Student: The target is the copper chaperone PCu(A)C: MGRCMAYVLLLGLLATACSEPHPVEIGDAWVRNILPSQAVTAGYLTLTNSGDQQDRLVAVSTAAFDSVELHEMQVAARGVMKMRKSGPIDLPVNEPVTLERGGLHLMLIGARYPIAAGNDIPLTLHFERSGDLTVAARVKDQP

The starting minibinder is: DINGRIKLTEEQYEKFVLKFREEFELTEEEFDLIYYDKETNTVYFIGNKFTDEDIEEFYEEFLKS

The two are predicted to dock like this:
């Protein structure tokens, strides 16, 4: 009788322990400051998939902008910068993927209110496998 | 907001951006402040370095040249 109840309690604790934190960790999330009259900017972050399965970043959304697009920079002759939509971004297990200046990045389009340096913008990251994750991206003046 | 209103062909963009960089003396680290989307033939300016007036005046002059 007492041993059976101990096993039930342990199983209950194990079930609770199976509720894990989000497996993708986000670092260095930030958005470029813009002038008050402007409505388009870029965002950057690092993603580390600490889970045990591959994943993808499929989309990003925020209440601060009308839309967010995933883009890849293409550098042509003489350093001419062109961009194209990247599609979903693969997240290999334990390999950091960086969205950075001159590479993969977020385009934030249609600012719904003025953006100011020092404020945070909530970004909701939509993963193919993991559930949604919301992070704060700091608005920064240029490095 | 000037973003979304600057339309150039890809060939025009290549001339435009090189002239813009020269006139405004951009460093290589500033090249990523100007993007071209060939799907929509649209030039985007990001960051807080250039005003809409700077961009618009340059664009109008470029189209006349």
């Amino acid at each position: 009788m007492g041993r059976c109840m101990a096993y039930v309690l342990l199983l209950g604790l194990l079930a609770t322990a199976c509720s894990e934190p989000h497996p993708v960790e986000i670092g260095d999330a930030w958005v470029r400051n813009i002038l008050p009259s402007q409505a388009v900017t870029a965002g950057y972050l690092t993603l580390t998939n600490s889970g045990d399965q591959q994943d993808r970043l499929v989309a990003v959304s925020t209440a601060a902008f009308d839309s967010v697009e995933l883009h890849e920079m293409q550098v042509a002759a003489r350093g001419v910068m062109k961009m194209r939509k990247s599609g979903p971004i693969d997240l290999p297990v334990n390999e950091p993927v960086t969205l950075e200046r001159g590479g993969l990045h977020l385009m934030l389009i249609g600012a719904r209110y003025p953006i100011a340096a020092g404020n945070d913008i909530p970004l909701t990251l939509h993963f193919e496998r993991s559930g949604d994750l919301t992070v704060a991206a700091r608005v920064k003046d240029q490095p | 907001d000037i973003n979304g209103r600057i339309k150039l062909t890809e060939e025009q963009y290549e001339k435009f951006v090189l002239k813009f960089r020269e006139e405004f003396e951009l460093t290589e680290e500033e090249f990523d402040l100007i993007y071209y989307d060939k799907e929509t033939n649209t030039v985007y300016f990001i960051g807080n370095k250039f005003t809409d007036e700077d961009i618009e005046e340059f664009y109008e002059e470029f189209l006349k040249s």

All structures and outcomes here are computed predictions, untested by experiment.

True or false: Gly4→Asn in the binder would favor binding.

Tutor: True, as predicted. Gly4, in a loop, has no steady target contact. Asn4 rests against target Gln38 and hydrogen-bonds to the backbone of Ala39 and Val40. Binder Asp1 and Asn3 lose contacts, but the new amide probably anchors the loop better. This mutant becomes the working design.

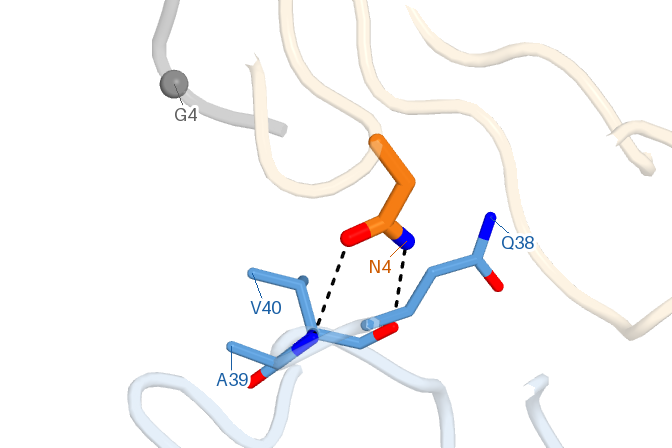
Gly4→Asn beside target Gln38, Ala39 and Val40, with the old side chain gray, the new orange and the target blue. Only one of the repeated predictions is pictured each time, with dashes for its possible hydrogen bonds; only those that persist from model to model count as bonds in the text.

Student: Is binding lost with Phe31→Tyr?

Tutor: Yes, predicted binding declines. Both rings touch target Met81 from the second helix, so the contacts don't explain the drop. We keep Phe31.

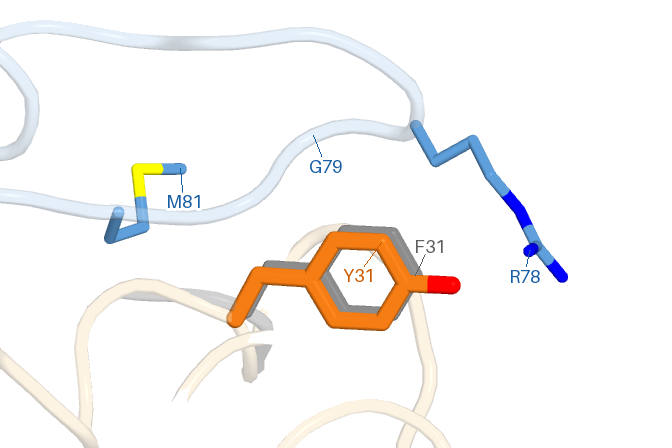
Phe31→Tyr near target Arg78, Gly79 and Met81.

Student: Choose one label for Glu14→Phe: beneficial, detrimental or neutral.

Tutor: Detrimental, in the model. Glu14, on the first helix, forms a salt bridge with target Lys82. Phenylalanine meets target Val80 instead, and that hydrophobic contact apparently cannot replace the charge pair.

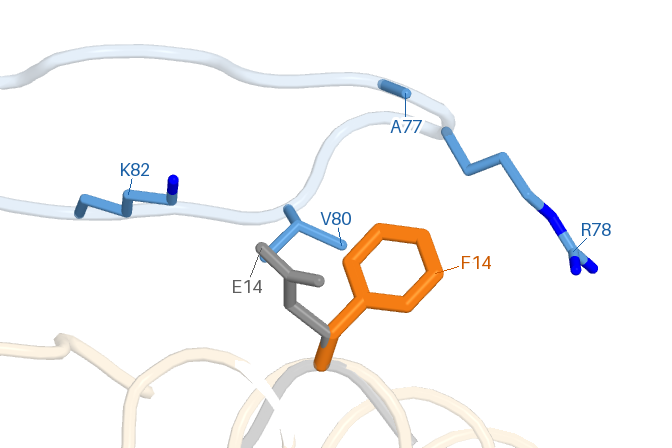
Glu14→Phe near target Val80 and Lys82.

Student: Categorise Asn3→Thr: affinity-enhancing, affinity-reducing or affinity-neutral.

Tutor: Strongly affinity-reducing, by prediction, with no reliable placement of the binder. Asn3 only grazes target Ser37, so its contacts explain little. A branched side chain might distort the loop carrying Asn4.

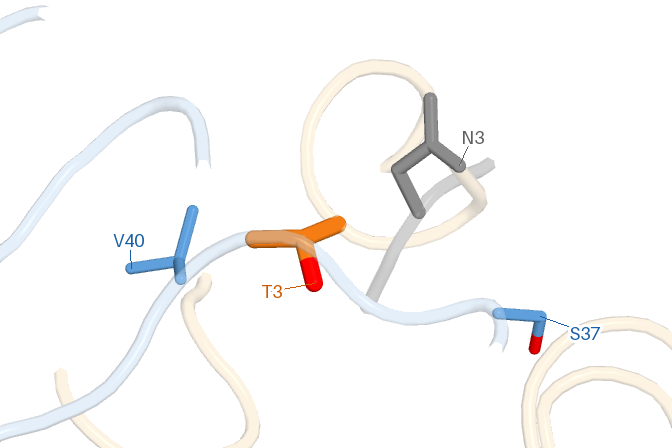
Asn3→Thr overlaid on the earlier pose, near target Ser37 and Val40.

Student: Should Phe50→Leu be considered a gain-of-binding variant?

Tutor: No, a large loss is predicted. This loop position keeps its backbone hydrogen bond to target Gln38, but binder Asn4 loses its hold. The ring may support the binder's shape in a way leucine cannot.

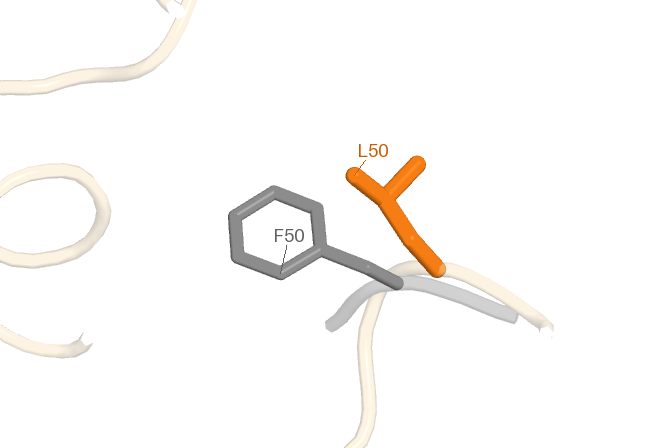
Phe50→Leu, with no target residue close enough to draw.

Student: What's the effect of Asn4→Leu?

Tutor: Negative, and the predicted loss is large, leaving the complex uncertain. Leucine is about the same size but lacks the amide, which suggests that the hydrogen bonds to target Ala39 and Val40 are what count.

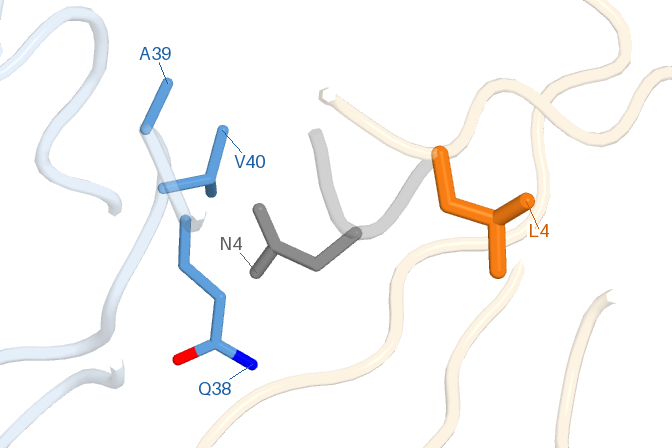
Asn4→Leu beside target Gln38, Ala39 and Val40.

Student: True or false: Ile46→Leu would favor binding.

Tutor: False; it is expected to disfavor binding sharply, and no dependable arrangement emerges. Ile46 nestles from a loop against target Arg32, Val40 and Thr41. Leucine differs only in its branching, so exact shape seems important.

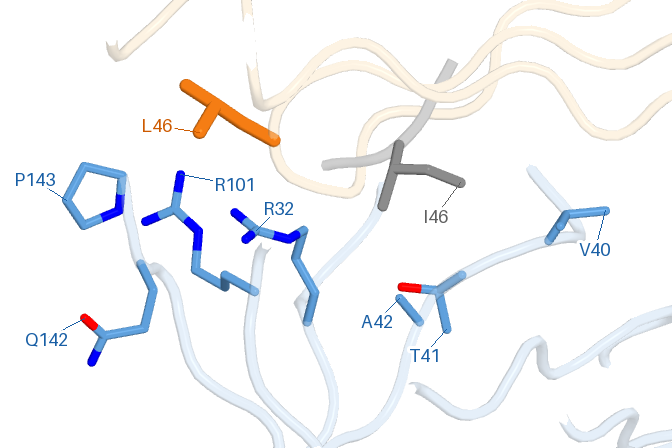
Ile46→Leu overlaid on the earlier pose, near target Arg32, Val40 and Thr41.

Student: Does Tyr44→Leu cost binding?

Tutor: Yes, computed binding falls. The binder's Tyr44, on the third strand, spans target Val40, Met83 and Met107. Leucine reaches only Met83, and the Asn4 anchor lets go too. This hydrophobic patch probably needs a broad side chain.

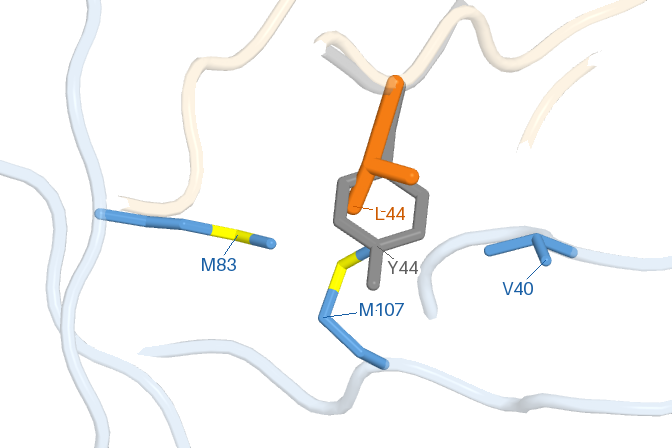
Tyr44→Leu near target Val40, Met83 and Met107.

Student: Is Asp52→Glu beneficial, detrimental or neutral?

Tutor: It is modelled as detrimental. Asp52, on the third helix, hydrogen-bonds to target Gln38. Glutamate merely brushes target Ser37, and binder Phe50 also loses its bond to Gln38. The charge is unchanged, so the extra length is the likely problem.

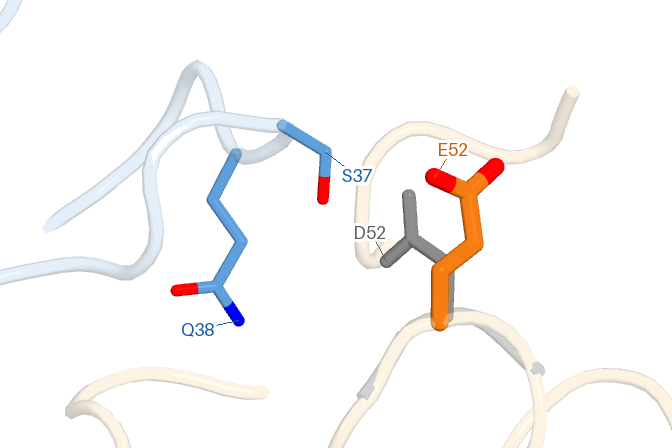
Asp52→Glu beside target Ser37 and Gln38.

Student: How would you categorise Glu10→Gln for affinity?

Tutor: As greatly reducing predicted affinity; the binder's position becomes doubtful. Glu10, on the first helix, lies along target Lys82 and forms a salt bridge with it. Glutamine keeps the length but drops the charge, which points to that pairing as important.

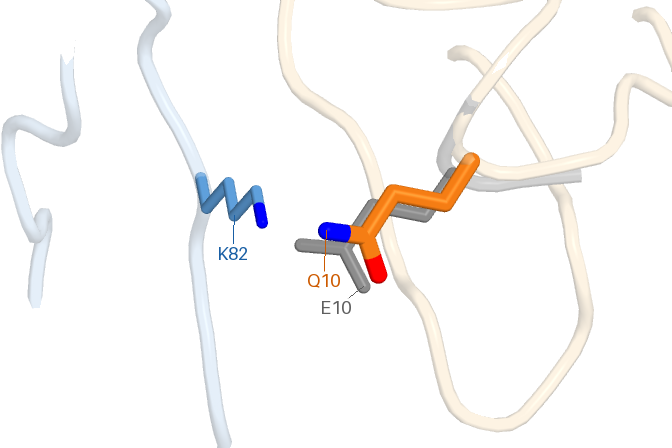
Glu10→Gln with target Lys82.

Student: Does Val17→Tyr count as a gain of binding?

Tutor: No, it is predicted to lose binding. Val17 touches target Val80 from the first helix. Tyrosine adds target Met81, but binder Asn4 loses its contacts. The bulkier ring may shift the binder, trading hydrogen bonds for local packing.

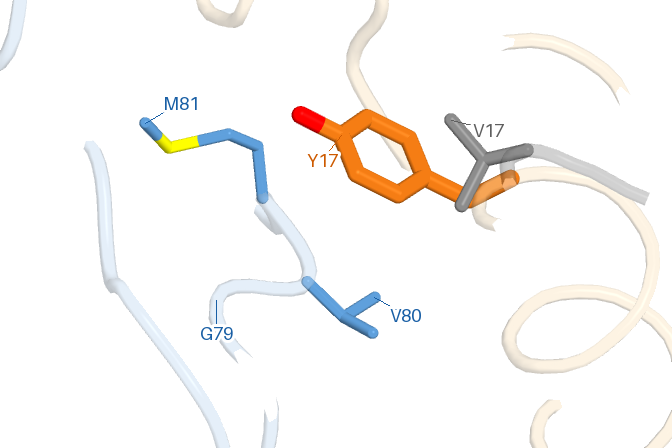
Val17→Tyr near target Gly79, Val80 and Met81.

Student: What does Phe50→Met do?

Tutor: The predicted effect is negative, though milder than with leucine. Methionine just skims target Leu35, the backbone bond to target Gln38 disappears, and binder Asn4 again detaches. Both replacements fit a supporting role for the ring.

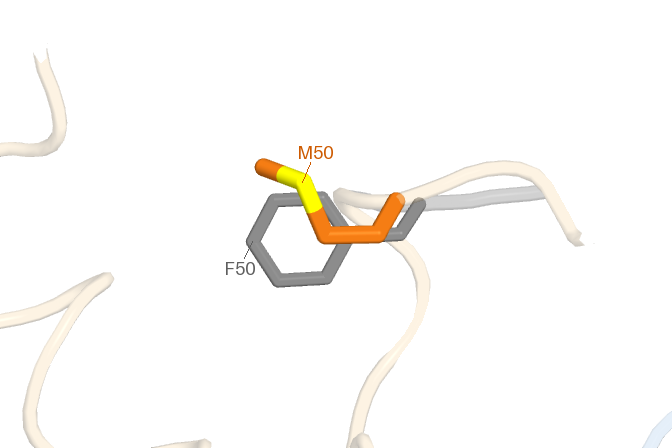
Phe50→Met, with no target residue close enough to draw.

Student: True or false: Ile46→Arg would improve on the working design.

Tutor: False; predicted binding is far weaker, with no trustworthy docking. A long, positive side chain replaces a compact hydrophobic one beside target Arg32. Repulsion may add to the poor fit suspected with leucine.

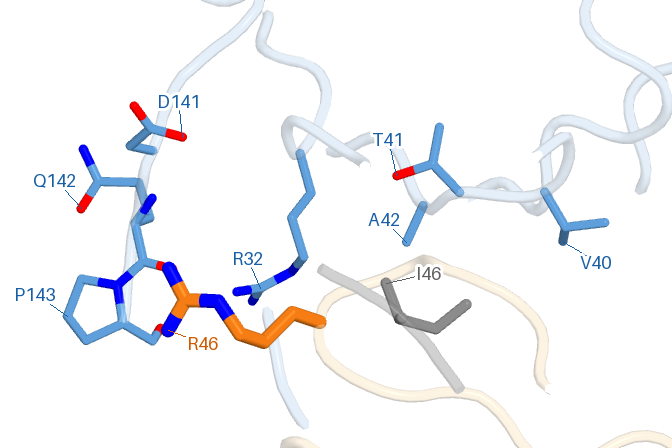
Ile46→Arg overlaid on the earlier pose, near target Arg32, Thr41 and Asp141.

Student: Is binding lost with Ile46→Tyr?

Tutor: Yes, it declines in the model, though less than with leucine or arginine. Tyrosine leaves target Arg32, keeps Val40 and Thr41, reaches Ala42 and Met107, and hydrogen-bonds to His105. Yet binder Asn4 comes away, so the wider reach seems to cost the overall fit.

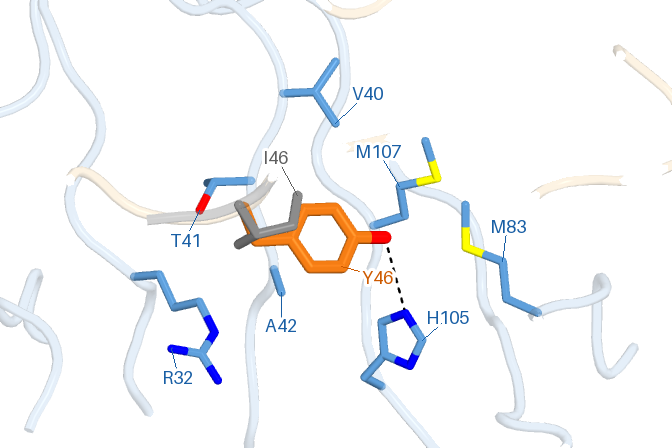
Ile46→Tyr near target Val40, Thr41, His105 and Met107.

Student: Which label suits Glu10→Asp: beneficial, detrimental or neutral?

Tutor: Detrimental, by prediction, but less so than glutamine. Aspartate keeps the salt bridge to target Lys82 but no longer lies against it, and the Asn4 anchor is lost. Charge appears to matter most here, and length next.

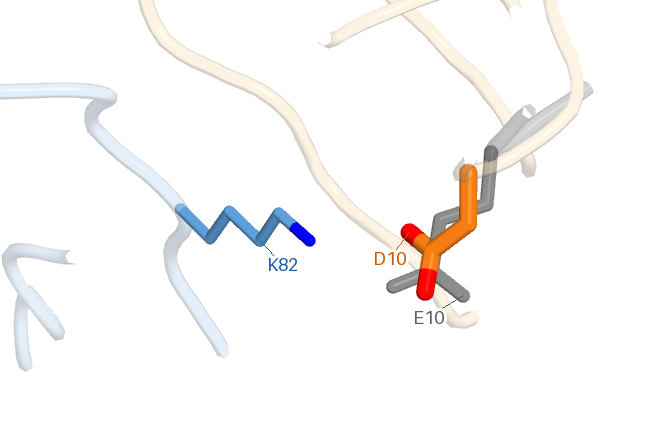
Glu10→Asp with target Lys82.

Student: Is Leu18→Phe affinity-enhancing, affinity-reducing or affinity-neutral?

Tutor: Markedly affinity-reducing in the computation, which cannot settle on a convincing complex. Leu18, on the first helix, fits against target Arg78 and Val80. A rigid ring may be too bulky there.

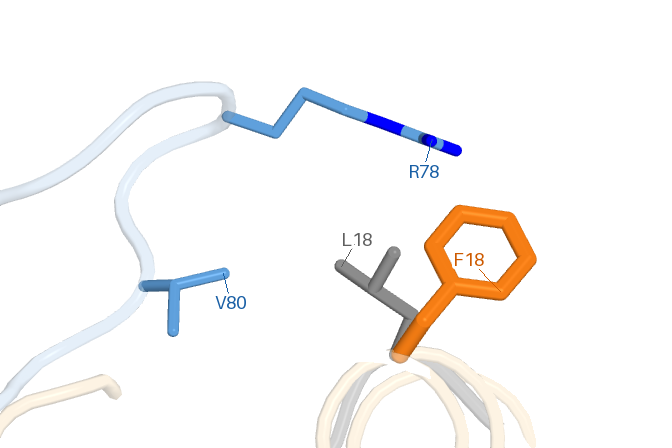
Leu18→Phe overlaid on the earlier pose, near target Arg78 and Val80.

Student: Should Tyr35→Met be considered a gain-of-binding variant?

Tutor: Yes, a large gain is predicted. From the second strand, both residues touch target Met73, Met83, His105 and Met107, so the contacts alone don't explain it. Flexible, nonpolar methionine may settle into this methionine-rich patch better than a rigid ring. This mutant, which retains Asn4, becomes the working design.

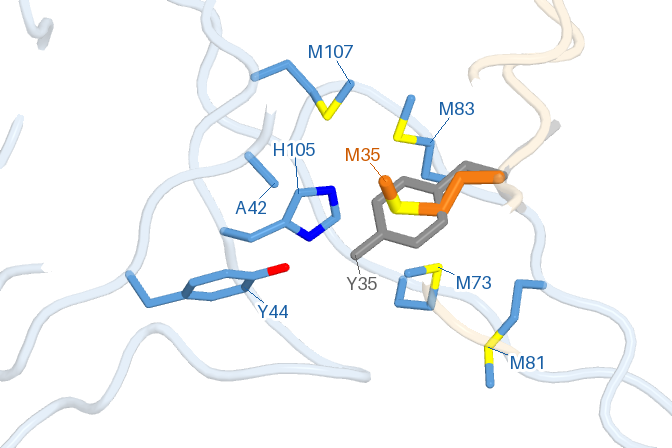
Tyr35→Met among target Met73, Met83, His105 and Met107.

Student: With Met35 in place, what's the effect of Phe31→Tyr?

Tutor: Neutral, as modelled. Either ring touches target Gly79 and Met81, and the hydroxyl adds no contact. The same substitution was unfavorable earlier, so its cost seems to depend on context. Phe31 stays.

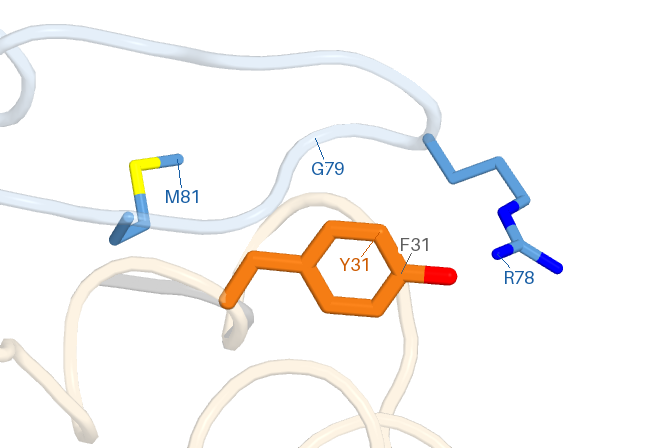
Phe31→Tyr in the Met35 design, near target Arg78, Gly79 and Met81.

Student: True or false: Asn4→Glu would favor binding.

Tutor: False; it is expected to disfavor binding. Glutamate makes no lasting target contact, giving up Gln38 and the backbone bonds to Ala39 and Val40. Like glycine and leucine, it has no side-chain hydrogen-bond donor, which may be what this site needs.

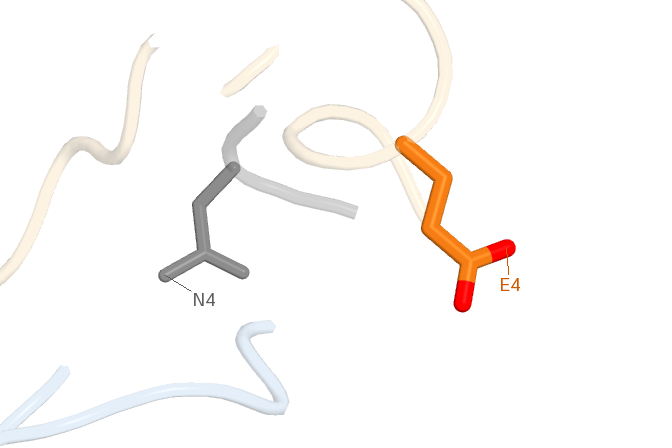
Asn4→Glu, with no target residue close enough to draw.

Student: Which design comes out best overall?

Tutor: The one carrying Gly4→Asn and Tyr35→Met. It is predicted to bind far better than the start, with a confidently modelled interface.

Its sequence is: DINNRIKLTEEQYEKFVLKFREEFELTEEEFDLIMYDKETNTVYFIGNKFTDEDIEEFYEEFLKS

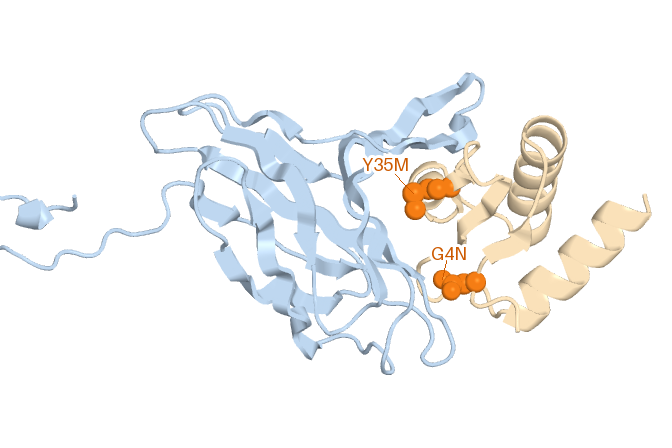
The final complex, with the target pale blue, the binder pale orange and the substituted side chains as orange spheres.

Student: What does this target want from a binder?

Tutor: The predictions favor a flexible hydrophobic residue, Met35, against the target's Met73, Met83, His105 and Met107, with the binder's broad Tyr44 alongside. They favor Asn4 for hydrogen bonds to the target backbone at Ala39 and Val40, and short Asp52 for target Gln38. Target Lys82 is best met by glutamates at binder positions 10 and 14.

The binder's Val17, Leu18 and Ile46 appear to need their particular nonpolar shapes, while Asn3 and Phe50 are worth keeping despite little side-chain contact. Binder Tyr36 pairs its backbone with target Met81 and Met83, and binder Asp32 forms salt bridges with target Arg32 and Arg101, though no mutant probes either.

The predictions argue against removing the charges facing Lys82, putting rings at binder positions 17 or 18, replacing Ile46, or gaining local contacts at the expense of the Asn4 anchor.